# A Nanobody Against a Sensory Rhodopsin Transducer

An isoleucine set among the aspartates of a surface loop and helix marks this site on the sensory rhodopsin transducer from Actinomycetes. Nearby runs a strand bearing two arginines. The binder is a 119-residue nanobody with three recognition loops, CDR1 to CDR3.

Target sequence: MRHSPPGGDAAAGPGHRRWAFSAGWIPPESTGHEPEFTSRDVLCLLNAEAADACVEVTVHHAAREPVGPYRIRVGAGRVTHVRINDLIDPEAVPLGEPYGLCLVSDVPVVAQLAHLDSRRGGLSTAVTTGVPGD

Starting nanobody: DVQLVESGGGLVQAGGSLRLSCAASGFTFSDYYMYWGRQAPGKGREWVSGINREGNVNAYASSVKGRFTISRDNAKNTLYLQMNNLKPEDTALYYCARIPPGHREPDYWGQGTQVTVSS

Predicted complex (target, then binder):
Amino acid sequence: MRHSPPGGDAAAGPGHRRWAFSAGWIPPESTGHEPEFTSRDVLCLLNAEAADACVEVTVHHAAREPVGPYRIRVGAGRVTHVRINDLIDPEAVPLGEPYGLCLVSDVPVVAQLAHLDSRRGGLSTAVTTGVPGD
Amino acid sequence: DVQLVESGGGLVQAGGSLRLSCAASGFTFSDYYMYWGRQAPGKGREWVSGINREGNVNAYASSVKGRFTISRDNAKNTLYLQMNNLKPEDTALYYCARIPPGHREPDYWGQGTQVTVSS
Repeated sequence: MRHSPPGGDAAAGPGHRRWAFSAGWIPPESTGHEPEFTSRDVLCLLNAEAADACVEVTVHHAAREPVGPYRIRVGAGRVTHVRINDLIDPEAVPLGEPYGLCLVSDVPVVAQLAHLDSRRGGLSTAVTTGVPGD
Repeated sequence: DVQLVESGGGLVQAGGSLRLSCAASGFTFSDYYMYWGRQAPGKGREWVSGINREGNVNAYASSVKGRFTISRDNAKNTLYLQMNNLKPEDTALYYCARIPPGHREPDYWGQGTQVTVSS
């Protein structure tokens, strides 16, 4: 419950060290030219701090044990987009099944999950902001 | 013609270090997710570590986490595995593999390089 008071805490930037996403889902089909139109989820990470961030990502499933962690390096003052489809070791995130993400970072980051669905010759997108942890 | 050529294996004492290299040719290396696998004598293949195209996302098998470091140099078309604090159970044939863009399975493997860790 304790949070640093206003007026001087260097840790009070726009990001958080912990994030969760509960609405992960990658469409099982795509239409159009690959990879541009491949249906996908993309984890988008912004590091607005002066130090490089190491973000560990654990994938949670409906019916199997969590997988991870995957380590993502996000340079100081940079943004990184990571396709969840490309998290394939030791086992790829299943298409057409719900999954969740838990993120732990050593430097505060801002996290969003972008969704692209190219089924049936269409293209739709959505972006969800993660739930920050304390 | 596609080639993946591993090198840097050898005999090393427990607690020692080795650096493996995987030289790639015949394809656009920077478009491919890469990984290291290993196979001990009489055992199945084991995934060891993977790295994305840009080199900024990686993962490790629990048995090697904290001891091994995967990296890539896309300008030199080379994948690396730094292996520290080696143990006899790390003894295996180590090979690199590529996964094509948009795919989830490897389509090409190198011949491998032997790593032997003596106790």

No affinity experiments support what follows; structures and outcomes alike are predictions. Numbering is sequential along each chain and follows no antibody scheme. Residues belong to the binder unless labeled as the target's. Each mutant is built on, and compared with, the parent sequence, meaning the best design so far.

## The CDR2 and CDR3 contact surfaces

The first mutant, R53M+P101R, replaces two residues that have no steady contact with the target. With these swaps, predicted affinity rises sharply, and the mutant becomes the parent sequence. M53 still makes no steady contact, while R101 forms a salt bridge with target D86, despite the like charge of target R83 nearby. The bridge is a plausible cause, but neither swap is tested alone.

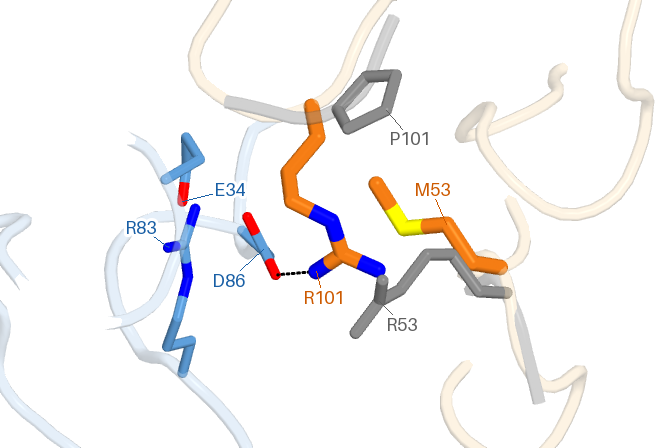
R53M+P101R near target E34, R83 and D86, with old side chains in gray, new ones in orange and target residues in blue. Throughout, dashed lines are the polar contacts of just the one model drawn; the description keeps to bonds found in a majority of the models.

V57E+N58V alters CDR2, where V57 rests against target I72 and V82, and N58 shares a backbone hydrogen bond with target R71. Taken together, the swaps appear to disfavor modelled binding strongly, and both are dropped. The mutant cannot be placed reliably on the target. A charge forced against two hydrophobic side chains is a likely problem, though N58V may contribute.

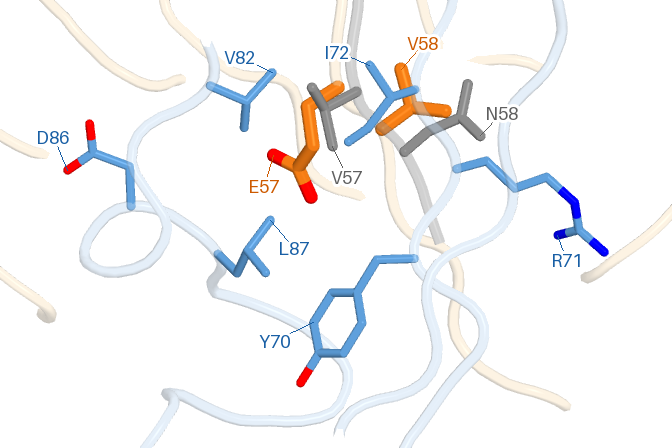
V57E+N58V beside target R71, I72 and V82.

R104S shortens a CDR3 arginine that lies against target A92 and L95 and hydrogen-bonds to the backbone of target V93. The prediction for R104S, in summary, is a large setback. Serine only grazes target A92, probably because it is too short to reach further. Elsewhere, Y33 and W47 lose hydrogen bonds to target D89, and Y33 gains one to the backbone of target I88.

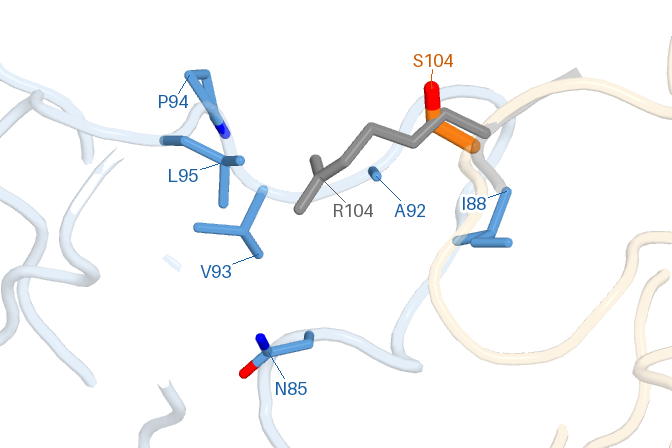
R104S with target A92, V93 and L95.

G102R adds a side chain where glycine only brushes target E34, R83 and D86. The swap is expected to leave the binder holding the target less tightly. R102 gains a salt bridge with target E34 but sits near target R83. Repulsion, or the loss of glycine's backbone freedom, may outweigh the new bridge.

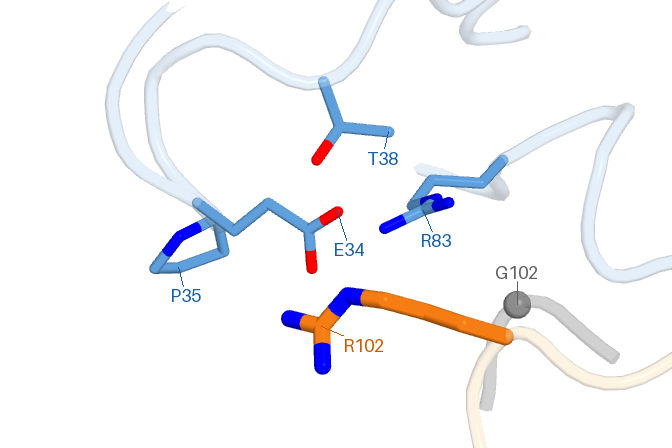
G102R among target E34, P35, T38 and R83.

N58Y+A59W enlarges two neighbors: N58, bonded to the backbone of target R71, and A59, which touches target Y70. Calculations indicate that the pair disfavors complex formation, so it is not kept. Y58 adds packing against target R71 and W59 reaches target D89, but Y33 loses its contacts with target I88 and D89. The added bulk may gain contacts in one place at the expense of another.

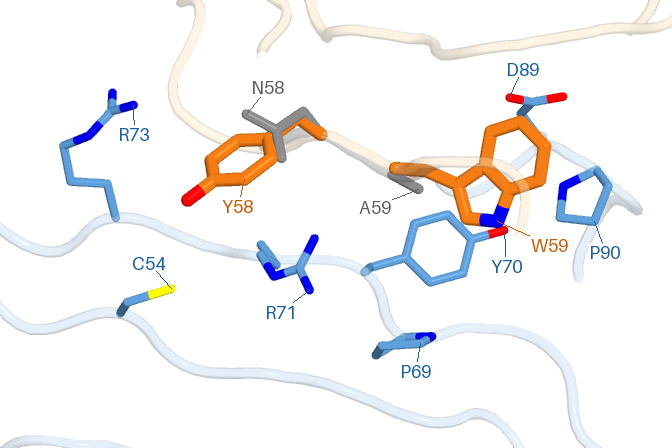
N58Y+A59W with target Y70, R71 and D89.

R101W replaces the arginine that pairs with target D86. The resulting complex is predicted to be less tight than that of the parent sequence. Tryptophan lies against target P35, T38 and R83, but this packing apparently does not repay the lost salt bridge.

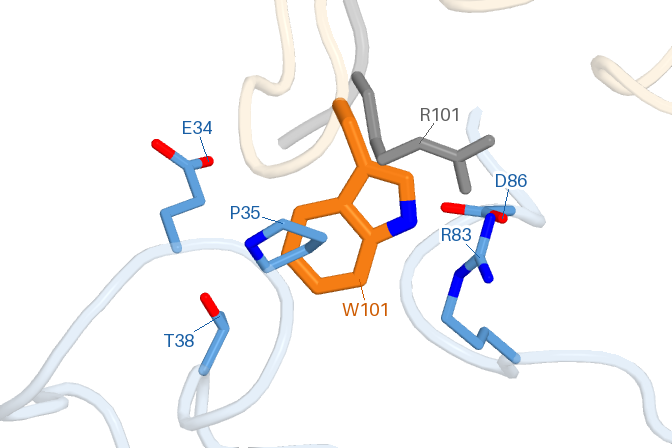
R101W near target P35, T38, R83 and D86.

R104L puts leucine in place of the arginine spanning target A92, V93 and L95. In the event of this swap, computed affinity falls steeply. No dependable bound arrangement emerges. Hydrophobic character alone seems insufficient, as leucine lacks both arginine's reach and its side-chain hydrogen-bond donors.

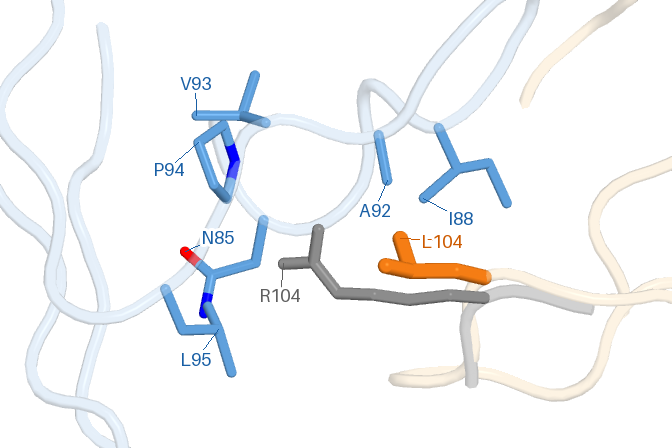
R104L laid onto the parent sequence's pose, beside target A92, V93 and L95.

## CDR2 along the target strand

V57E+N58Q again changes the valine touching target I72 and V82 and the asparagine paired with target R71. Taken as a pair, the swaps appear strongly unfavorable to predicted binding. The model finds no convincing placement. Two different residues at position 58 now give the same result alongside E57, which points to the glutamate without isolating it.

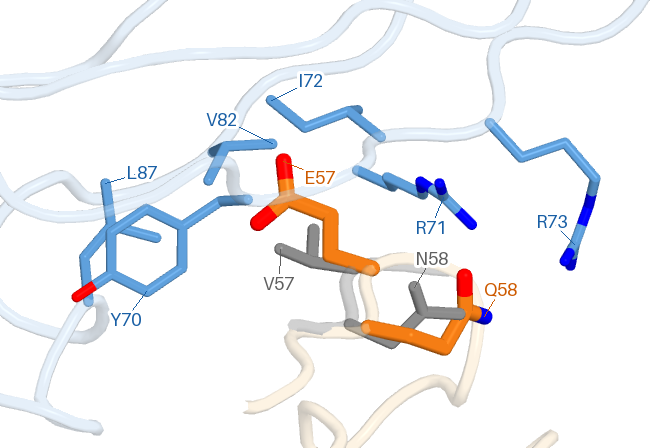
V57E+N58Q laid onto the parent sequence's pose, with target R71, I72 and V82.

N58Y alone changes the residue whose backbone pairs with target R71. In summary, N58Y is a predicted improvement, and it joins the parent sequence. Y58 keeps the backbone bond and also packs against target R71, while R104 gains a hydrogen bond to the backbone of target N85. Aromatic rings pair well with arginine, which may explain the gain. The earlier setback with N58Y+A59W therefore seems attributable to A59W.

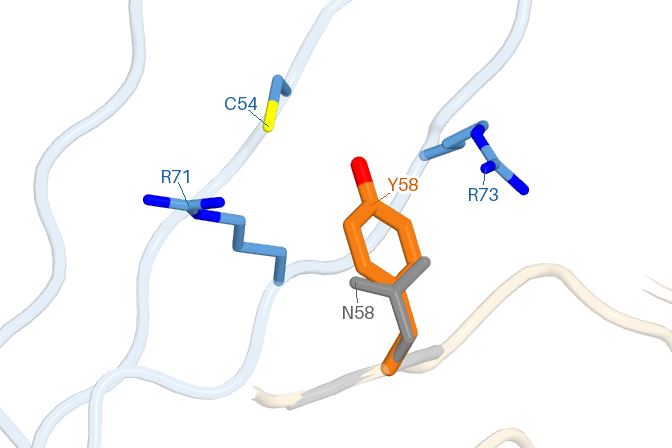
N58Y beside target C54, R71 and R73.

N56D introduces a charge at a residue whose backbone hydrogen-bonds to that of target R73. Probably, by the model's account, N56D leaves the binder attached less tightly. The backbone bond survives, although W47 loses its hydrogen bond to target D89. An acid near an arginine might seem attractive, and the local contacts do not explain the decline.

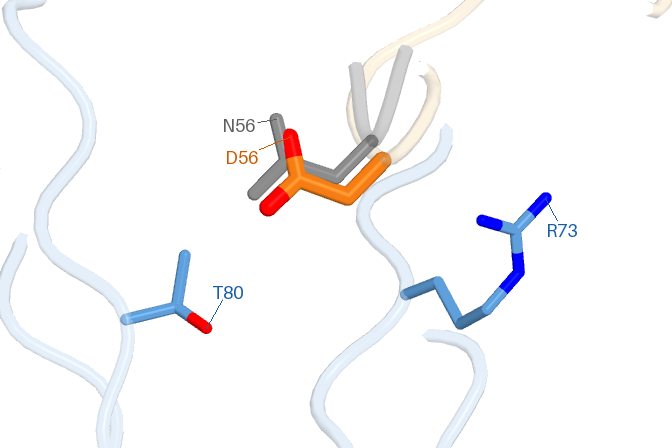
N56D with target R73 and T80.

N56I places a branched hydrophobic residue at the same backbone contact with target R73. Calculations indicate that it strongly disfavors complex formation. No reliable complex is obtained. Asparagine may support a local backbone shape that isoleucine adopts poorly.

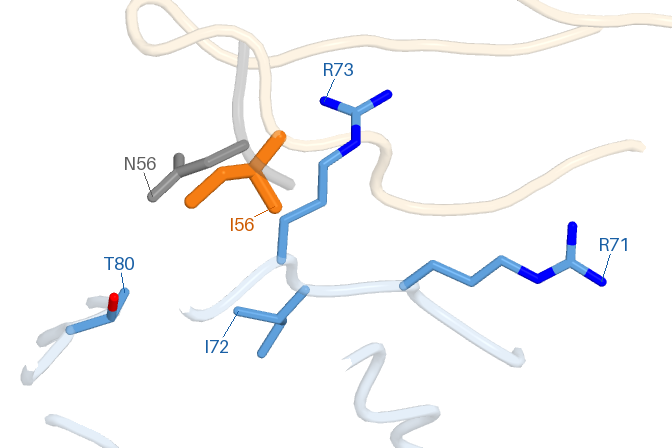
N56I laid onto the parent sequence's pose, near target I72, R73 and T80.

## CDR1 and the neighboring loops

Y33L replaces a CDR1 tyrosine that touches target I88 and D89 and hydrogen-bonds to the latter. The modelled complex is about as tight as that of the parent sequence, which stays unchanged. Leucine keeps only the contact with target I88, and R104 loses its bond to target N85. This suggests that the tyrosine's hydrogen bond is dispensable.

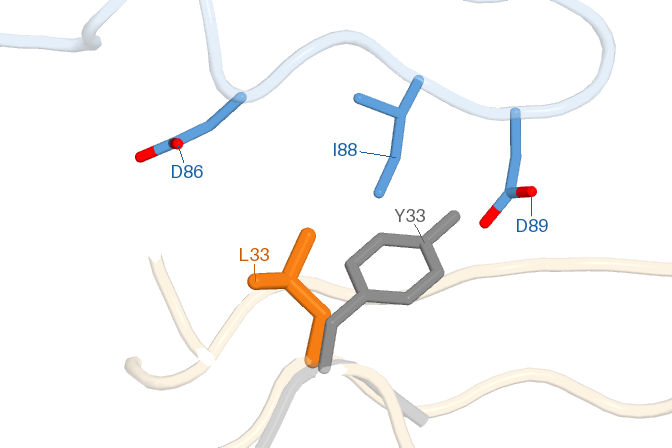
Y33L beside target D86, I88 and D89.

V57I+R104T changes both the valine against target I72 and V82 and the arginine contacting target N85, A92, V93 and L95. With these swaps, affinity is expected to drop greatly. The mutant has no trustworthy bound position. The earlier swaps at position 104 make threonine the likelier cause, leaving the effect of V57I unknown.

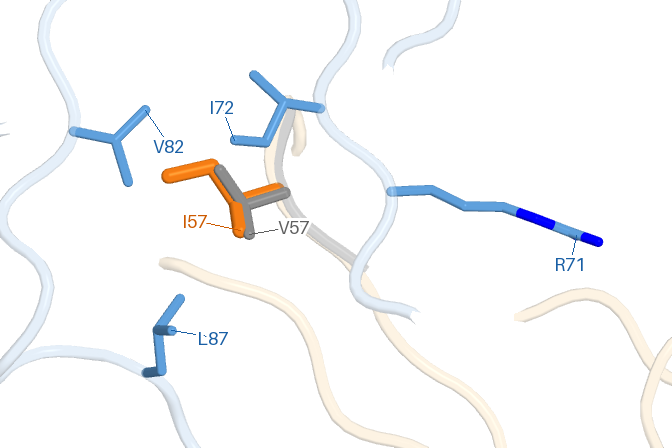
The V57I swap with target I72, V82 and L87.

N56Y brings an aromatic ring to the position paired with target R73. Taken on its own, it appears to disfavor computed binding strongly. Again the binder cannot be placed with confidence. Since the similarly sized aspartate costs less than isoleucine or tyrosine, the position probably suits a small polar side chain.

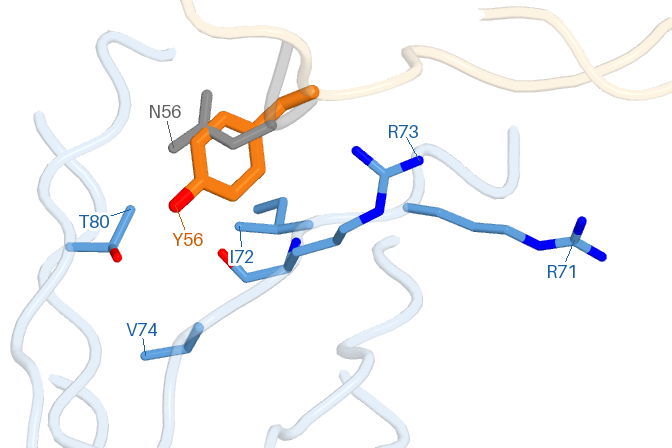
N56Y laid onto the parent sequence's pose, near target R73, V74 and T80.

Y35N+N56E changes a tyrosine that only skims target D89, together with the asparagine bonded to target R73. The predicted result is a large setback, with no settled complex to inspect. N56E fits the pattern at its position, but Y35N may share the blame.

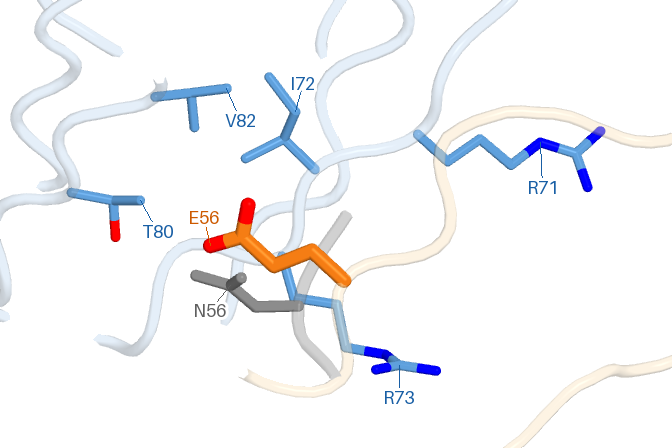
The N56E swap laid onto the parent sequence's pose, with target R71, R73 and T80.

Y33H puts a smaller ring where tyrosine contacts target I88 and D89. It is predicted to leave the binder holding the target more tightly, and it enters the parent sequence. H33 packs against target I88 alone. Leucine does the same without a gain, so the contacts do not explain the advantage; a compact polar ring may better suit the acidic surroundings.

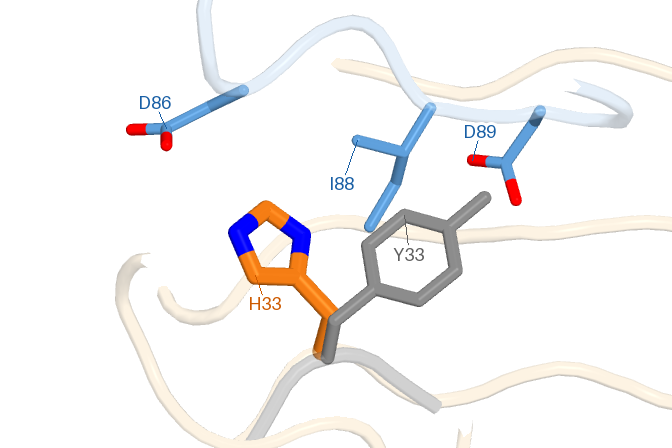
Y33H beside target D86, I88 and D89.

H33R exchanges that ring on target I88 for a long, positively charged side chain. Calculations indicate that the swap disfavors complex formation, so histidine stays. R33 leaves target I88 to pack and form a salt bridge with target D86, while R104 loses its packing against target A92. Covering the isoleucine seems to be worth more than this ion pair.

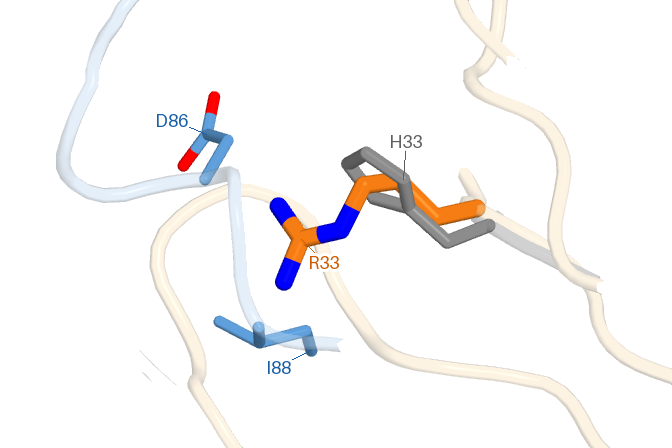
H33R with target D86 and I88.

## The whole interface

The best design carries Y33H+R53M+N58Y+P101R and is predicted to bind far better than the starting nanobody.

Final sequence: DVQLVESGGGLVQAGGSLRLSCAASGFTFSDYHMYWGRQAPGKGREWVSGINMEGNVYAYASSVKGRFTISRDNAKNTLYLQMNNLKPEDTALYYCARIPRGHREPDYWGQGTQVTVSS

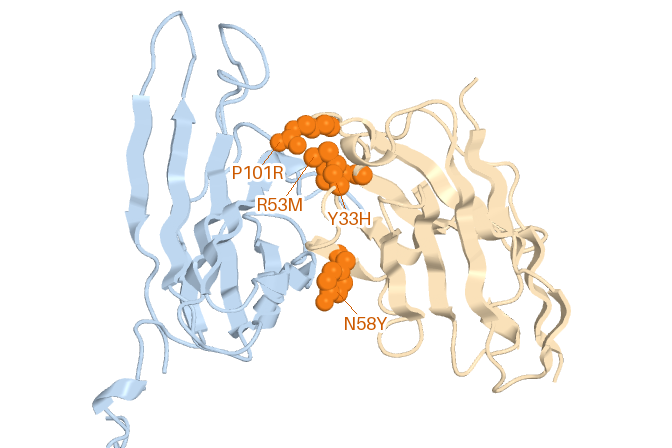
The final complex, with the target in pale blue, the binder in pale orange and side chains that differ from the start as orange spheres.

The predictions favor a binder that engages both the target's strand and its loop. Along the strand, binder positions 56 and 58 pair with the backbone of target R73 and R71, and the backbone of G55 also bonds to target R73. The preferred side chains are asparagine at 56, a hydrophobic valine at 57 against target I72 and V82, an aromatic tyrosine at 58, and a small alanine at 59 against target Y70.

On the loop, H33 and I99 cover target I88, and framework W47 rests on target D89 and P90. Position 104 favors arginine, which can lie along target A92 and L95 while bonding to the backbone of target V93. Arginine also outperforms tryptophan at 101, although its salt bridge is not among the final model's steady contacts.

The predictions argue against shortening R104, replacing N56, adding bulk at 59 and, probably, placing a charge at 57. They also warn that a new salt bridge need not help, since arginines at 33 and 102 each form one and still lower predicted affinity.